The target is an EAL domain-containing protein from Pseudomonadota, with this sequence: MTRLAINLSARQFESNMLVEQLVEALAETGLDPSHLELEVTETCAMKDTDKSIDILNSIKKLGVRVSIDDFGTGYSSLSYLKKFPVNTLKVDRAFVRDIPDDTDDMAITTAIIQMASNLDVTVVAEGVETKEQRDFLAGKGCAMAQGYYFSRPLPIDDYMLWLAAYGQGS

We start from a minibinder of 63 residues: MPPKVRINSEEVYAFFLRLFEEDPELAEELARMLDIFAKRALEEGYDAEITVSGNRITLKIYQ

Predicted structure:
């Protein structure tokens, strides 16, 4: 299923305007919300867990998917993780980078994958660059992986020209 | 220093070309949603990066 993911900053996630802006953008574009996903870091979500649960519930009521990004880099209470209405946990690339050479990272990644399975939450691994990393993650039950090639920066004008060409009917 | 959008332009271009062939309405809706959030991030002074992996396009917003 094709999706647009937006990885929010902490300030954007905590903004009292976020839910209203999502409602407005969905109405303006006509996009089915199931094609939209919001990502928030573990640290950001744990800063004020009751507020984060309220925000995430509001987002999910719109039909927008939610995920926790950079998971494993903070101290999460497992009881709060269970309460978060999220679809996906994204394993931070710091734990993936040194697979297969770092046994501690492999053990932490394995524990995250098993915990997510027990909570019926999908695991996505970030920063997968090698076949060995992908094979390890798949062997532990993580079938979803994301990798990046280096991208070149573009000025905003070039980006907008590109989008305008597509917006004019391909 | 003005904010910038970083883009893997060949992969993003290929993503939307394939999507426009398969589902042009969805391609248009996704492109507009991406534009709304990218523009807003830049107006608020954030840098951003756009990447593609499979059927997933990601707008990552940096402080």
């Amino acid at each position: 299923m094709t999706r647009l993911a937006i990885n929010l900053s902490a300030r954007q996630f905590e903004s009292n305007m976020l839910v209203e802006q999502l409602v407005e953008a969905l109405a303006e574009t006509g996009l089915d919300p199931s094609h939209l996903e919001l990502e928030v870091t573990e640290t950001c979500a744990m800063k004020d867990t009751d507020k984060s649960i309220d925000i995430l519930n509001s987002i999910k009521k719109l039909g927008v998917r939610v995920s926790i990004d950079d998971f494993g880099t903070g101290y999460s209470s497992l009881s709060y993780l269970k309460k978060f209405p999220v679809n996906t946990l994204k394993v931070d690339r710091a734990f993936v980078r040194d697979i297969p050479d770092d046994t501690d990272d492999m053990a932490i990644t394995t524990a995250i994958i098993q915990m997510a399975s027990n909570l019926d939450v999908t695991v996505v691994a970030e920063g997968v660059e090698t076949k060995e990393q992908r094979d390890f993650l798949a062997g532990k039950g993580c079938a979803m992986a994301q990798g990046y090639y280096f991208s070149r920066p573009l000025p905003i004008d070039d980006y907008m020209l590109w989008l305008a060409a597509y917006g004019q009917g391909s | 220093m003005p904010p910038k959008v970083r883009i893997n332009s060949e992969e993003v271009y290929a993503f939307f070309l394939r999507l426009f062939e398969e589902d042009p309405e969805l391609a248009e809706e996704l492109a507009r949603m991406l534009d709304i959030f990218a523009k807003r991030a830049l107006e608020e002074g954030y840098d951003a990066e756009i990447t593609v992996s499979g059927n997933r396009i990601t707008l990552k917003i940096y402080q």

The site spans the target's N-terminal strand, the helix around Ala25, and a C-terminal loop and helix running from Phe150 to Tyr166. The binder meets it with two helices and two strands. All structures and changes in binding here are computed from predicted interfaces, not measured. Mutations are always in the binder, and each trial is compared with the baseline, the best design so far.

The first trial changes Leu34 to Val and Asp35 to Glu in the second helix, where they touch target Leu4 and Leu163 respectively. The design ranks better and becomes the baseline. Val34 keeps target Leu4 and adds Tyr159, while Glu35 only grazes Met160 and Leu163. The smaller valine may fit this hydrophobic patch better, but we cannot separate the two mutations.

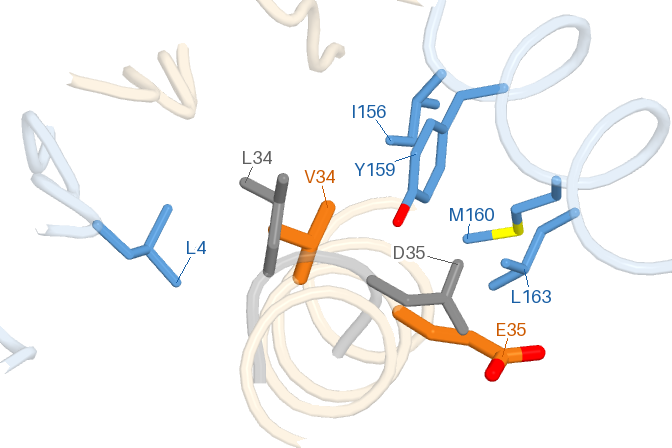
Leu34 to Val and Asp35 to Glu near target Leu4, Tyr159, Met160 and Leu163, with old side chains gray, new ones orange and target residues blue. These views use one predicted model apiece and draw its polar contacts as dashes; some don't hold up in repeat predictions, and the text doesn't count them.

In the same helix, we take Leu30 to Tyr and Met33 to Lys. Leu30 touches target Thr2 and Leu31, and Met33 nestles among target Leu4, Ala25, Leu26, Thr29 and Leu31. This pair ranks far worse. The model cannot place the binder reliably, so there are no new contacts to read. Burying a charge in that greasy pocket is a plausible cause, though the tyrosine may contribute.

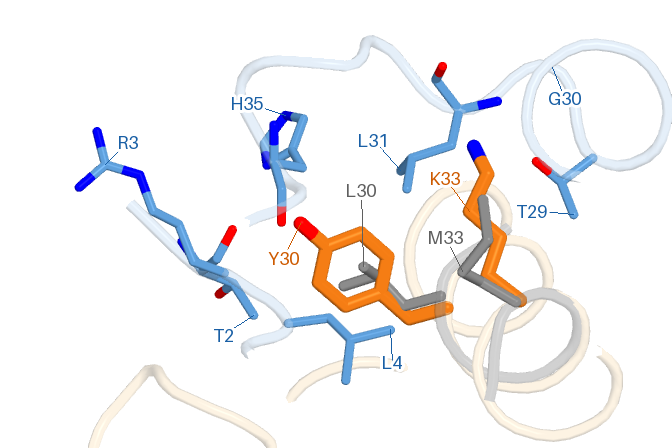
Leu30 to Tyr and Met33 to Lys, laid onto the baseline's pose, near target Thr2, Leu4 and Leu31.

Next come Ala31 to Arg and Asn55 to Arg. Ala31 touches target Leu163 and hydrogen-bonds through its backbone to Tyr159, while the loop residue Asn55 pairs with the backbone of target Arg3. The variant is predicted to bind more weakly. Arg55 adds a hydrogen bond to target Thr2, but Arg31 trades its old partners for Trp162 and the pose shifts. Perhaps arginine is too long for that spot.

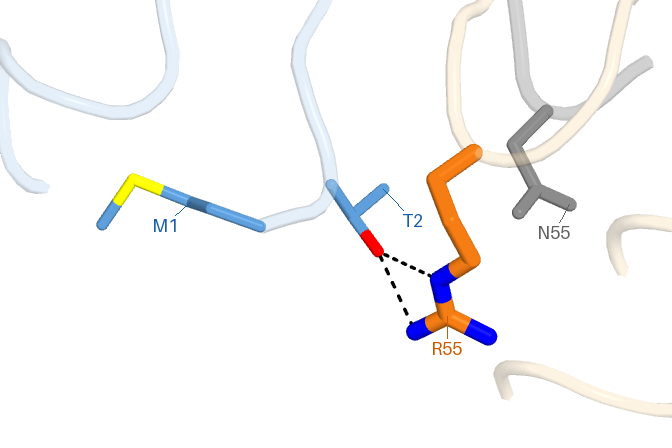
Asn55 to Arg beside target Met1 and Thr2.

Now take Leu19 to Asn and Ile50 to Ser. Leu19, in the first helix, touches target Thr2. Ile50, in the first strand, pairs with the backbone of target Leu154 and lies against Ile156 and Tyr159. The design comes out behind in the prediction. Asn19 hydrogen-bonds to target Thr2, but Ser50 holds no lasting contact, suggesting that hydrophobic bulk helps anchor this strand.

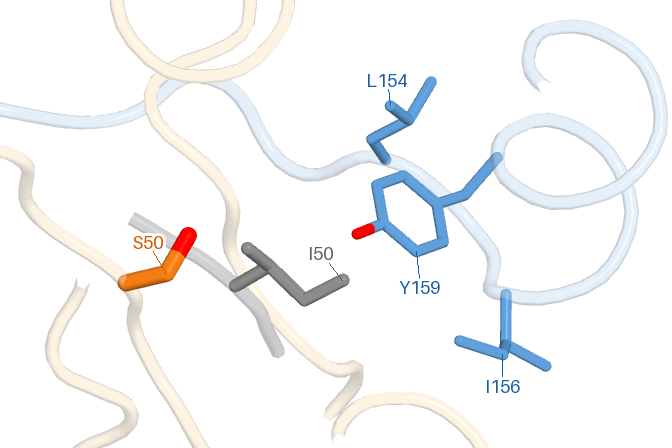
Ile50 to Ser near target Leu154, Ile156 and Tyr159.

The following trial makes Val12 to Ala and Leu26 to Asn, at helical positions touching target Leu154 and His35 respectively. The ranking hardly moves, and the baseline stays. Ala12 still reaches target Leu154, while Asn26 only brushes its neighbours, so neither original side chain looks essential.

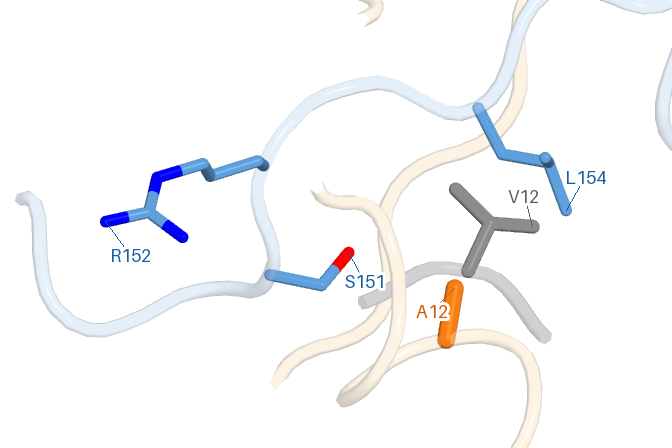
Val12 to Ala near target Ser151, Arg152 and Leu154.

We then try Arg6 to Gln and Arg32 to Glu. Arg6 sits in a loop with no stable partner, whereas Arg32 forms a salt bridge with target Glu28 and touches Thr29. Predicted binding is about the same. Gln6 stays free, and Glu32 keeps target Thr29 despite facing a like charge. The bridge seems to be worth little, perhaps because water screens it.

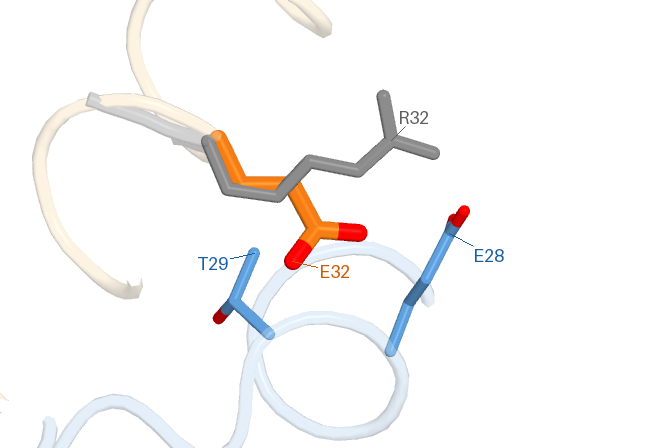
Arg32 to Glu beside target Glu28 and Thr29.

Back in the first helix, we make Val12 to Met and Leu17 to Phe. Val12 touches target Leu154, and Leu17 meets target Trp162 and Tyr166. The variant comes out level in the prediction. Met12 keeps its partner, while Phe17 loses steady contact. Position 12 apparently accepts nonpolar side chains of quite different sizes.

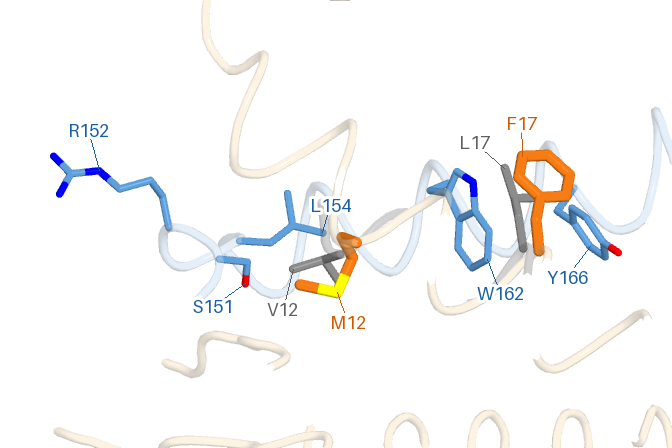
Val12 to Met and Leu17 to Phe near target Leu154, Trp162 and Tyr166.

Two loop mutations follow, Asn8 to Trp and Tyr46 to Trp. Asn8 skims target Arg152, and Tyr46 rests against target Gln12. The design is predicted to bind more tightly, and both tryptophans join the baseline. Yet Trp8 has no steady partner, and Trp46 only grazes target Gln12. Elsewhere, binder Ser53 gains target Ala145 and Gln146, and binder Ile61 hydrogen-bonds to target Asn7, while other contacts fade. The tryptophans' own contacts do not explain the gain.

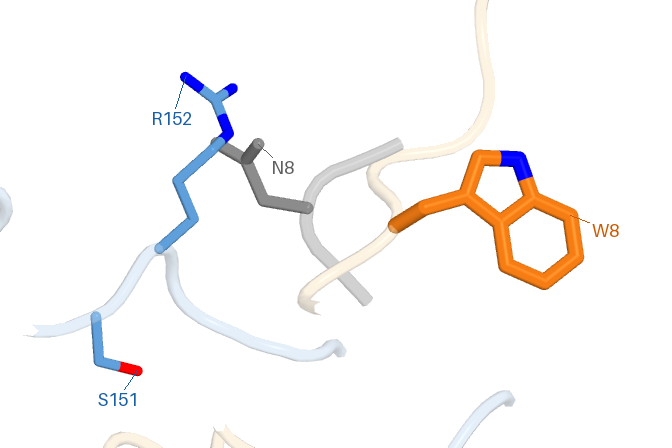
Asn8 to Trp near target Ser151 and Arg152.

From here we try Phe20 to Met and Ala31 to Glu. Phe20 lies against target Trp162, Leu163 and Tyr166, and Ala31 contacts target Tyr159 and Leu163. The pair ranks about the same. Met20 keeps both aromatic partners, and Glu31 keeps Leu163 but loses the hydrogen bond. Position 31 can evidently take more than alanine, so size alone probably does not explain the arginine result.

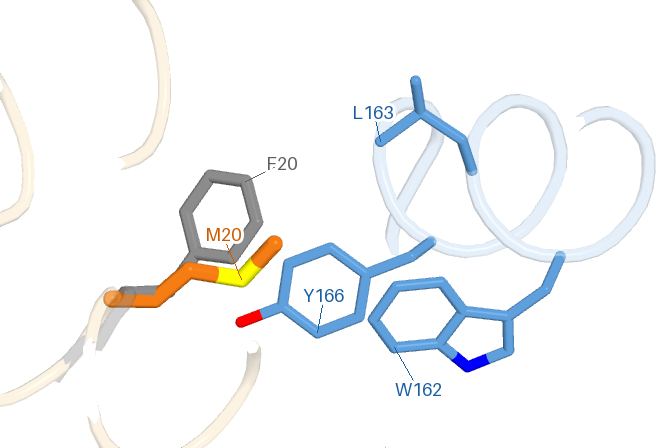
Phe20 to Met near target Trp162, Leu163 and Tyr166.

The next trial combines Tyr13 to Asp with Leu30 to Tyr. Tyr13 lies against target Leu154 and Trp162, and Leu30 against target Thr2 and Leu31. This one ranks worse. Tyr30 hydrogen-bonds to target Thr2, Arg3 and His35, but Asp13 makes no steady contact, and binder Leu17 and Phe20 lose target Trp162. The new bonds may not repay the lost hydrophobic cover, or the tyrosine may itself be a burden.

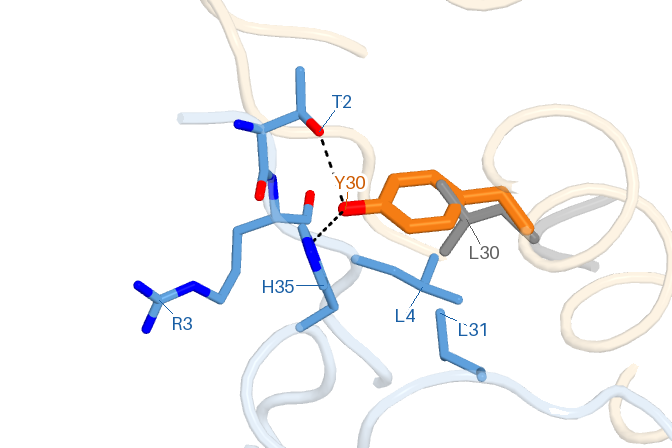
Leu30 to Tyr among target Thr2, Arg3, Leu4, Leu31 and His35.

In the second helix we make Glu29 to Val and Val34 to Ile. Glu29 touches target Gly30 and Leu31, and Val34 touches target Leu4 and Tyr159. The prediction is essentially unchanged. Val29 meets target Thr29 and Leu31, and Ile34 keeps valine's partners, so either beta-branched hydrophobic residue seems to suit position 34.

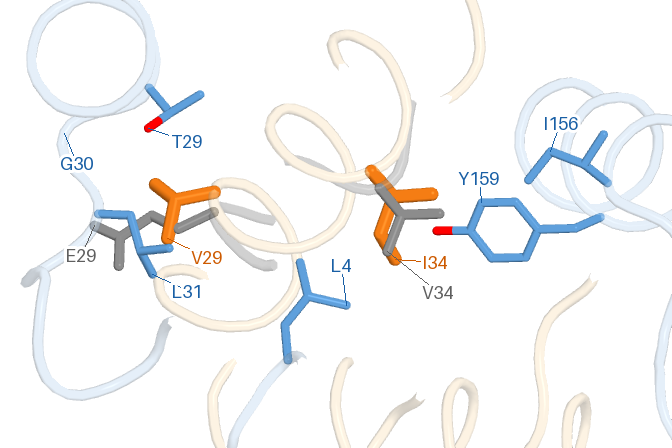
Glu29 to Val and Val34 to Ile near target Leu4, Thr29, Leu31 and Tyr159.

Then we pair Glu29 to Ser, again by target Gly30 and Leu31, with Thr51 to Ile, on the first strand against target Pro153. The design ranks alongside the baseline. Ser29 hydrogen-bonds to the backbone of target Thr29, and Ile51 keeps the proline. Both positions appear tolerant.

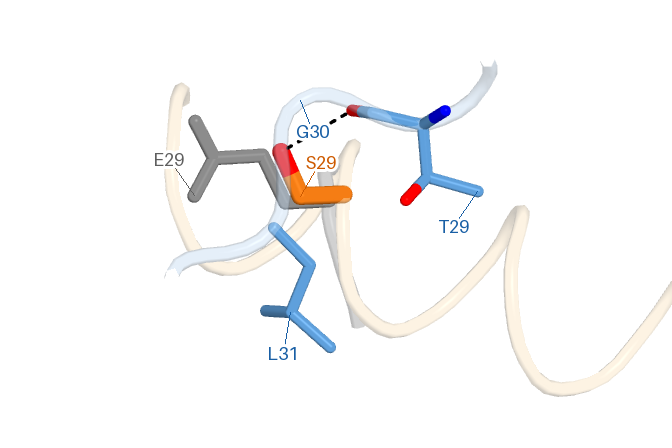
Glu29 to Ser beside target Thr29, Gly30 and Leu31.

Now come Asn55 to Thr and Leu59 to Val. Their backbones pair with target Arg3 and Ala5 respectively, and Leu59, in the second strand, also touches target Ile6. Predicted binding holds steady. Thr55 adds a hydrogen bond to target Met1, and Val59 loses Ile6. Both backbone pairings survive, and they probably matter more than these side chains.

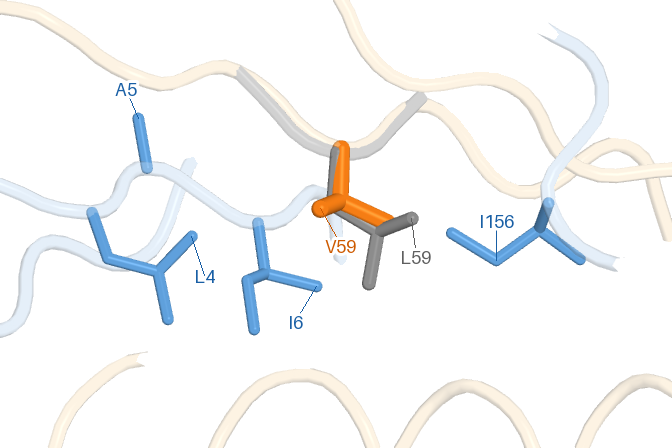
Leu59 to Val near target Leu4, Ala5 and Ile6.

We next make Tyr13 to Asn and Ile61 to Phe. Tyr13 covers target Leu154 and Trp162, while Ile61 hydrogen-bonds through its backbone to target Asn7. The variant is predicted to bind more weakly. Phe61 keeps that bond and adds target Ile6, while Asn13 offers only a hydrogen bond to Trp162. As with aspartate, losing the ring is the likely cost, although neither mutation is tested alone.

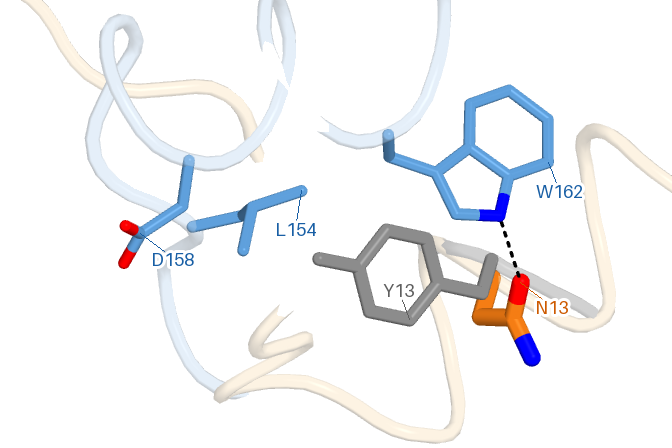
Tyr13 to Asn near target Leu154, Asp158 and Trp162.

Consider Ser9 to Gly with Ile50 to Val. The binder's Ser9, in a loop, hydrogen-bonds to the backbone of target Arg152 and touches Leu154, and Ile50 lies against target Ile156 and Tyr159. The pair comes out behind in the prediction. Gly9 loses the hydrogen bond, and Val50 keeps its backbone pairing but no longer reaches Ile156. Either loss could matter, and this result fits the earlier one with serine at position 50.

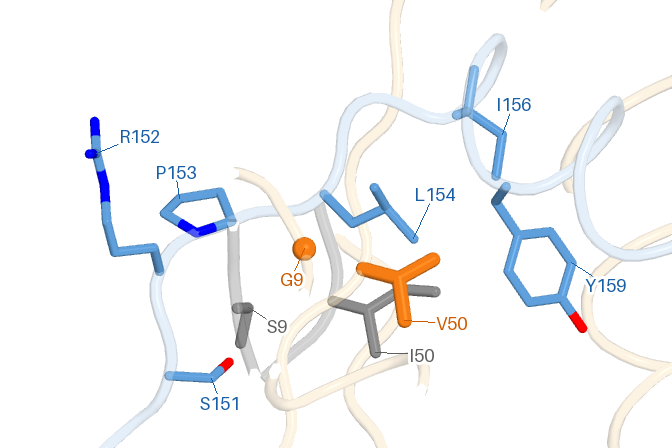
Ser9 to Gly and Ile50 to Val near target Arg152, Leu154, Ile156 and Tyr159.

Another trial joins Ile7 to Leu with Arg32 to Glu. Ile7, in a loop, brushes target Leu154 and Asp158, and in this baseline Arg32 touches only target Thr29. The ranking is again similar. Leu7 has no stable partner and Glu32 keeps Thr29, more evidence that the charge at position 32 matters little.

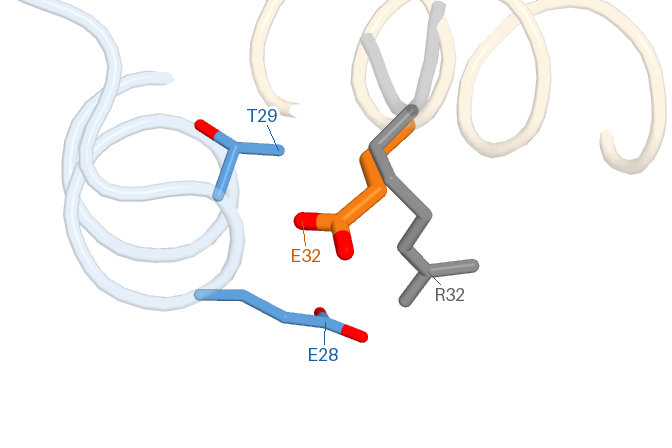
Arg32 to Glu near target Glu28 and Thr29.

On the strands, we change Glu49 to Thr and Lys60 to Pro. Glu49 touches target Pro153, and Lys60 forms a salt bridge with target Asp69. The design is predicted to bind far more weakly. Thr49 keeps its contact, but Pro60 loses the bridge and only skims target Asn7. Proline lacks a backbone NH and fits poorly in strands, making it the likelier culprit.

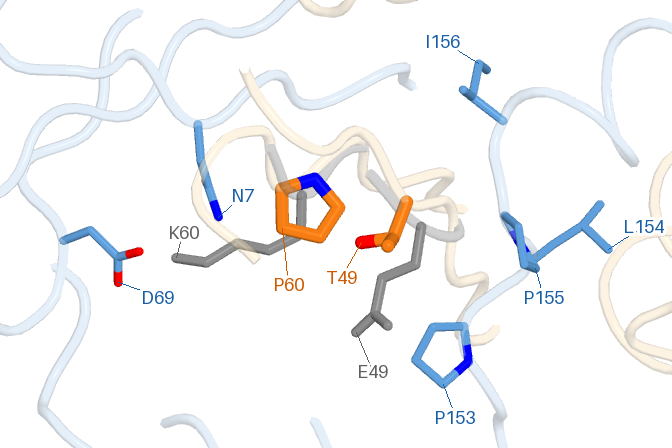
Glu49 to Thr and Lys60 to Pro near target Asn7, Asp69 and Pro153.

We revisit two positions with Tyr13 to Phe, against target Leu154 and Trp162, and Glu29 to Ser, beside target Gly30 and Leu31. The variant comes out even in the prediction. Ser29 again bonds to target Thr29, and Phe13 keeps both partners. So the ring at position 13 seems to count, and the hydroxyl looks dispensable.

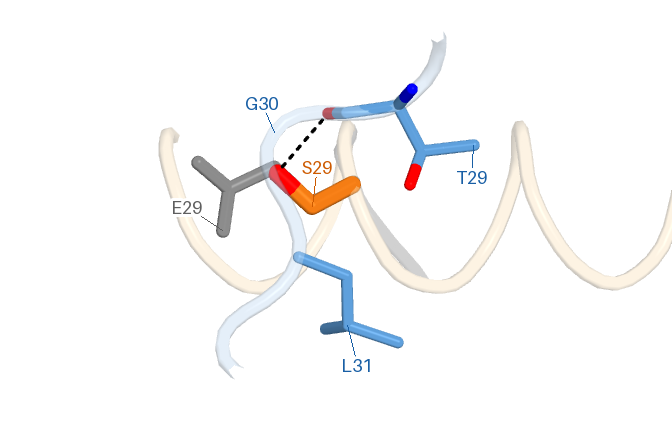
Glu29 to Ser near target Thr29, Gly30 and Leu31.

Now we combine Leu30 to Tyr, by target Thr2 and Leu31, with Ala48 to Arg, on the first strand, where alanine touches target Ile156 and pairs with its backbone. The design ranks far worse. Tyr30 rebuilds its hydrogen bonds and Arg48 adds a salt bridge to target Asp157, though binder Phe20, Leu42 and Ser53 lose contacts. The new contacts do not explain so large a drop. Every variant with Tyr30 falls behind, which suggests a poor fit, but it never appears alone.

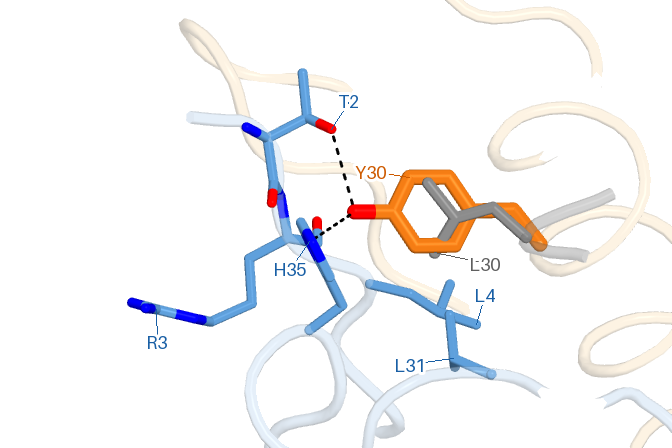
Leu30 to Tyr among target Thr2, Arg3, Leu4, Leu31 and His35.

The best design overall carries Asn8 to Trp, Leu34 to Val, Asp35 to Glu and Tyr46 to Trp. It ranks far better than the start, with a confidently predicted interface, and its sequence is: MPPKVRIWSEEVYAFFLRLFEEDPELAEELARMVEIFAKRALEEGWDAEITVSGNRITLKIYQ

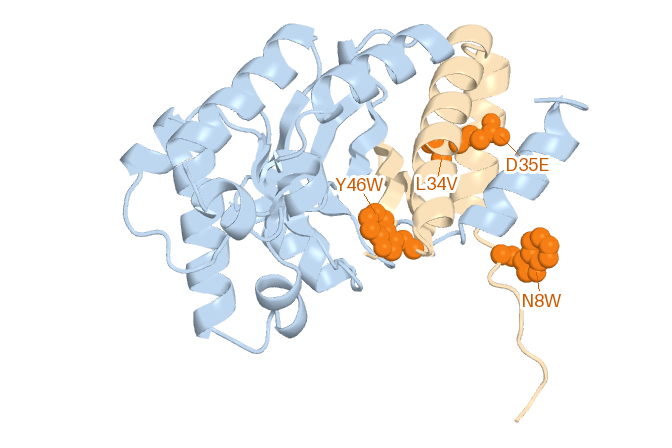
The whole final complex, with the target pale blue, the binder pale orange and the side chains that differ from the start as orange spheres.

So what does this target want? The predictions favor a binder that pairs backbones along two edges, with its positions 48 and 50 against target Ile156 and Leu154, and positions 55 to 59 against target Arg3 and Ala5. Between them, they favor hydrophobic side chains: methionine at 33 in the pocket by target Leu4 and Leu31, valine or isoleucine at 34 and isoleucine at 50 against target Tyr159, and an aromatic ring at 13 over target Leu154 and Trp162. Leu30, Ser9 and Lys60 look worth keeping, as do the tryptophans at 8 and 46, whose role is unclear. Binder positions 12, 29 and 32 leave room for variation.

With the caution that mutations come in pairs, the predictions disfavor lysine at 33, proline at 60, tyrosine at 30, arginine at 31 or 48, and smaller side chains at 13 or 50. Preserving hydrophobic packing and strand pairing appears to count for more than adding side-chain hydrogen bonds or salt bridges.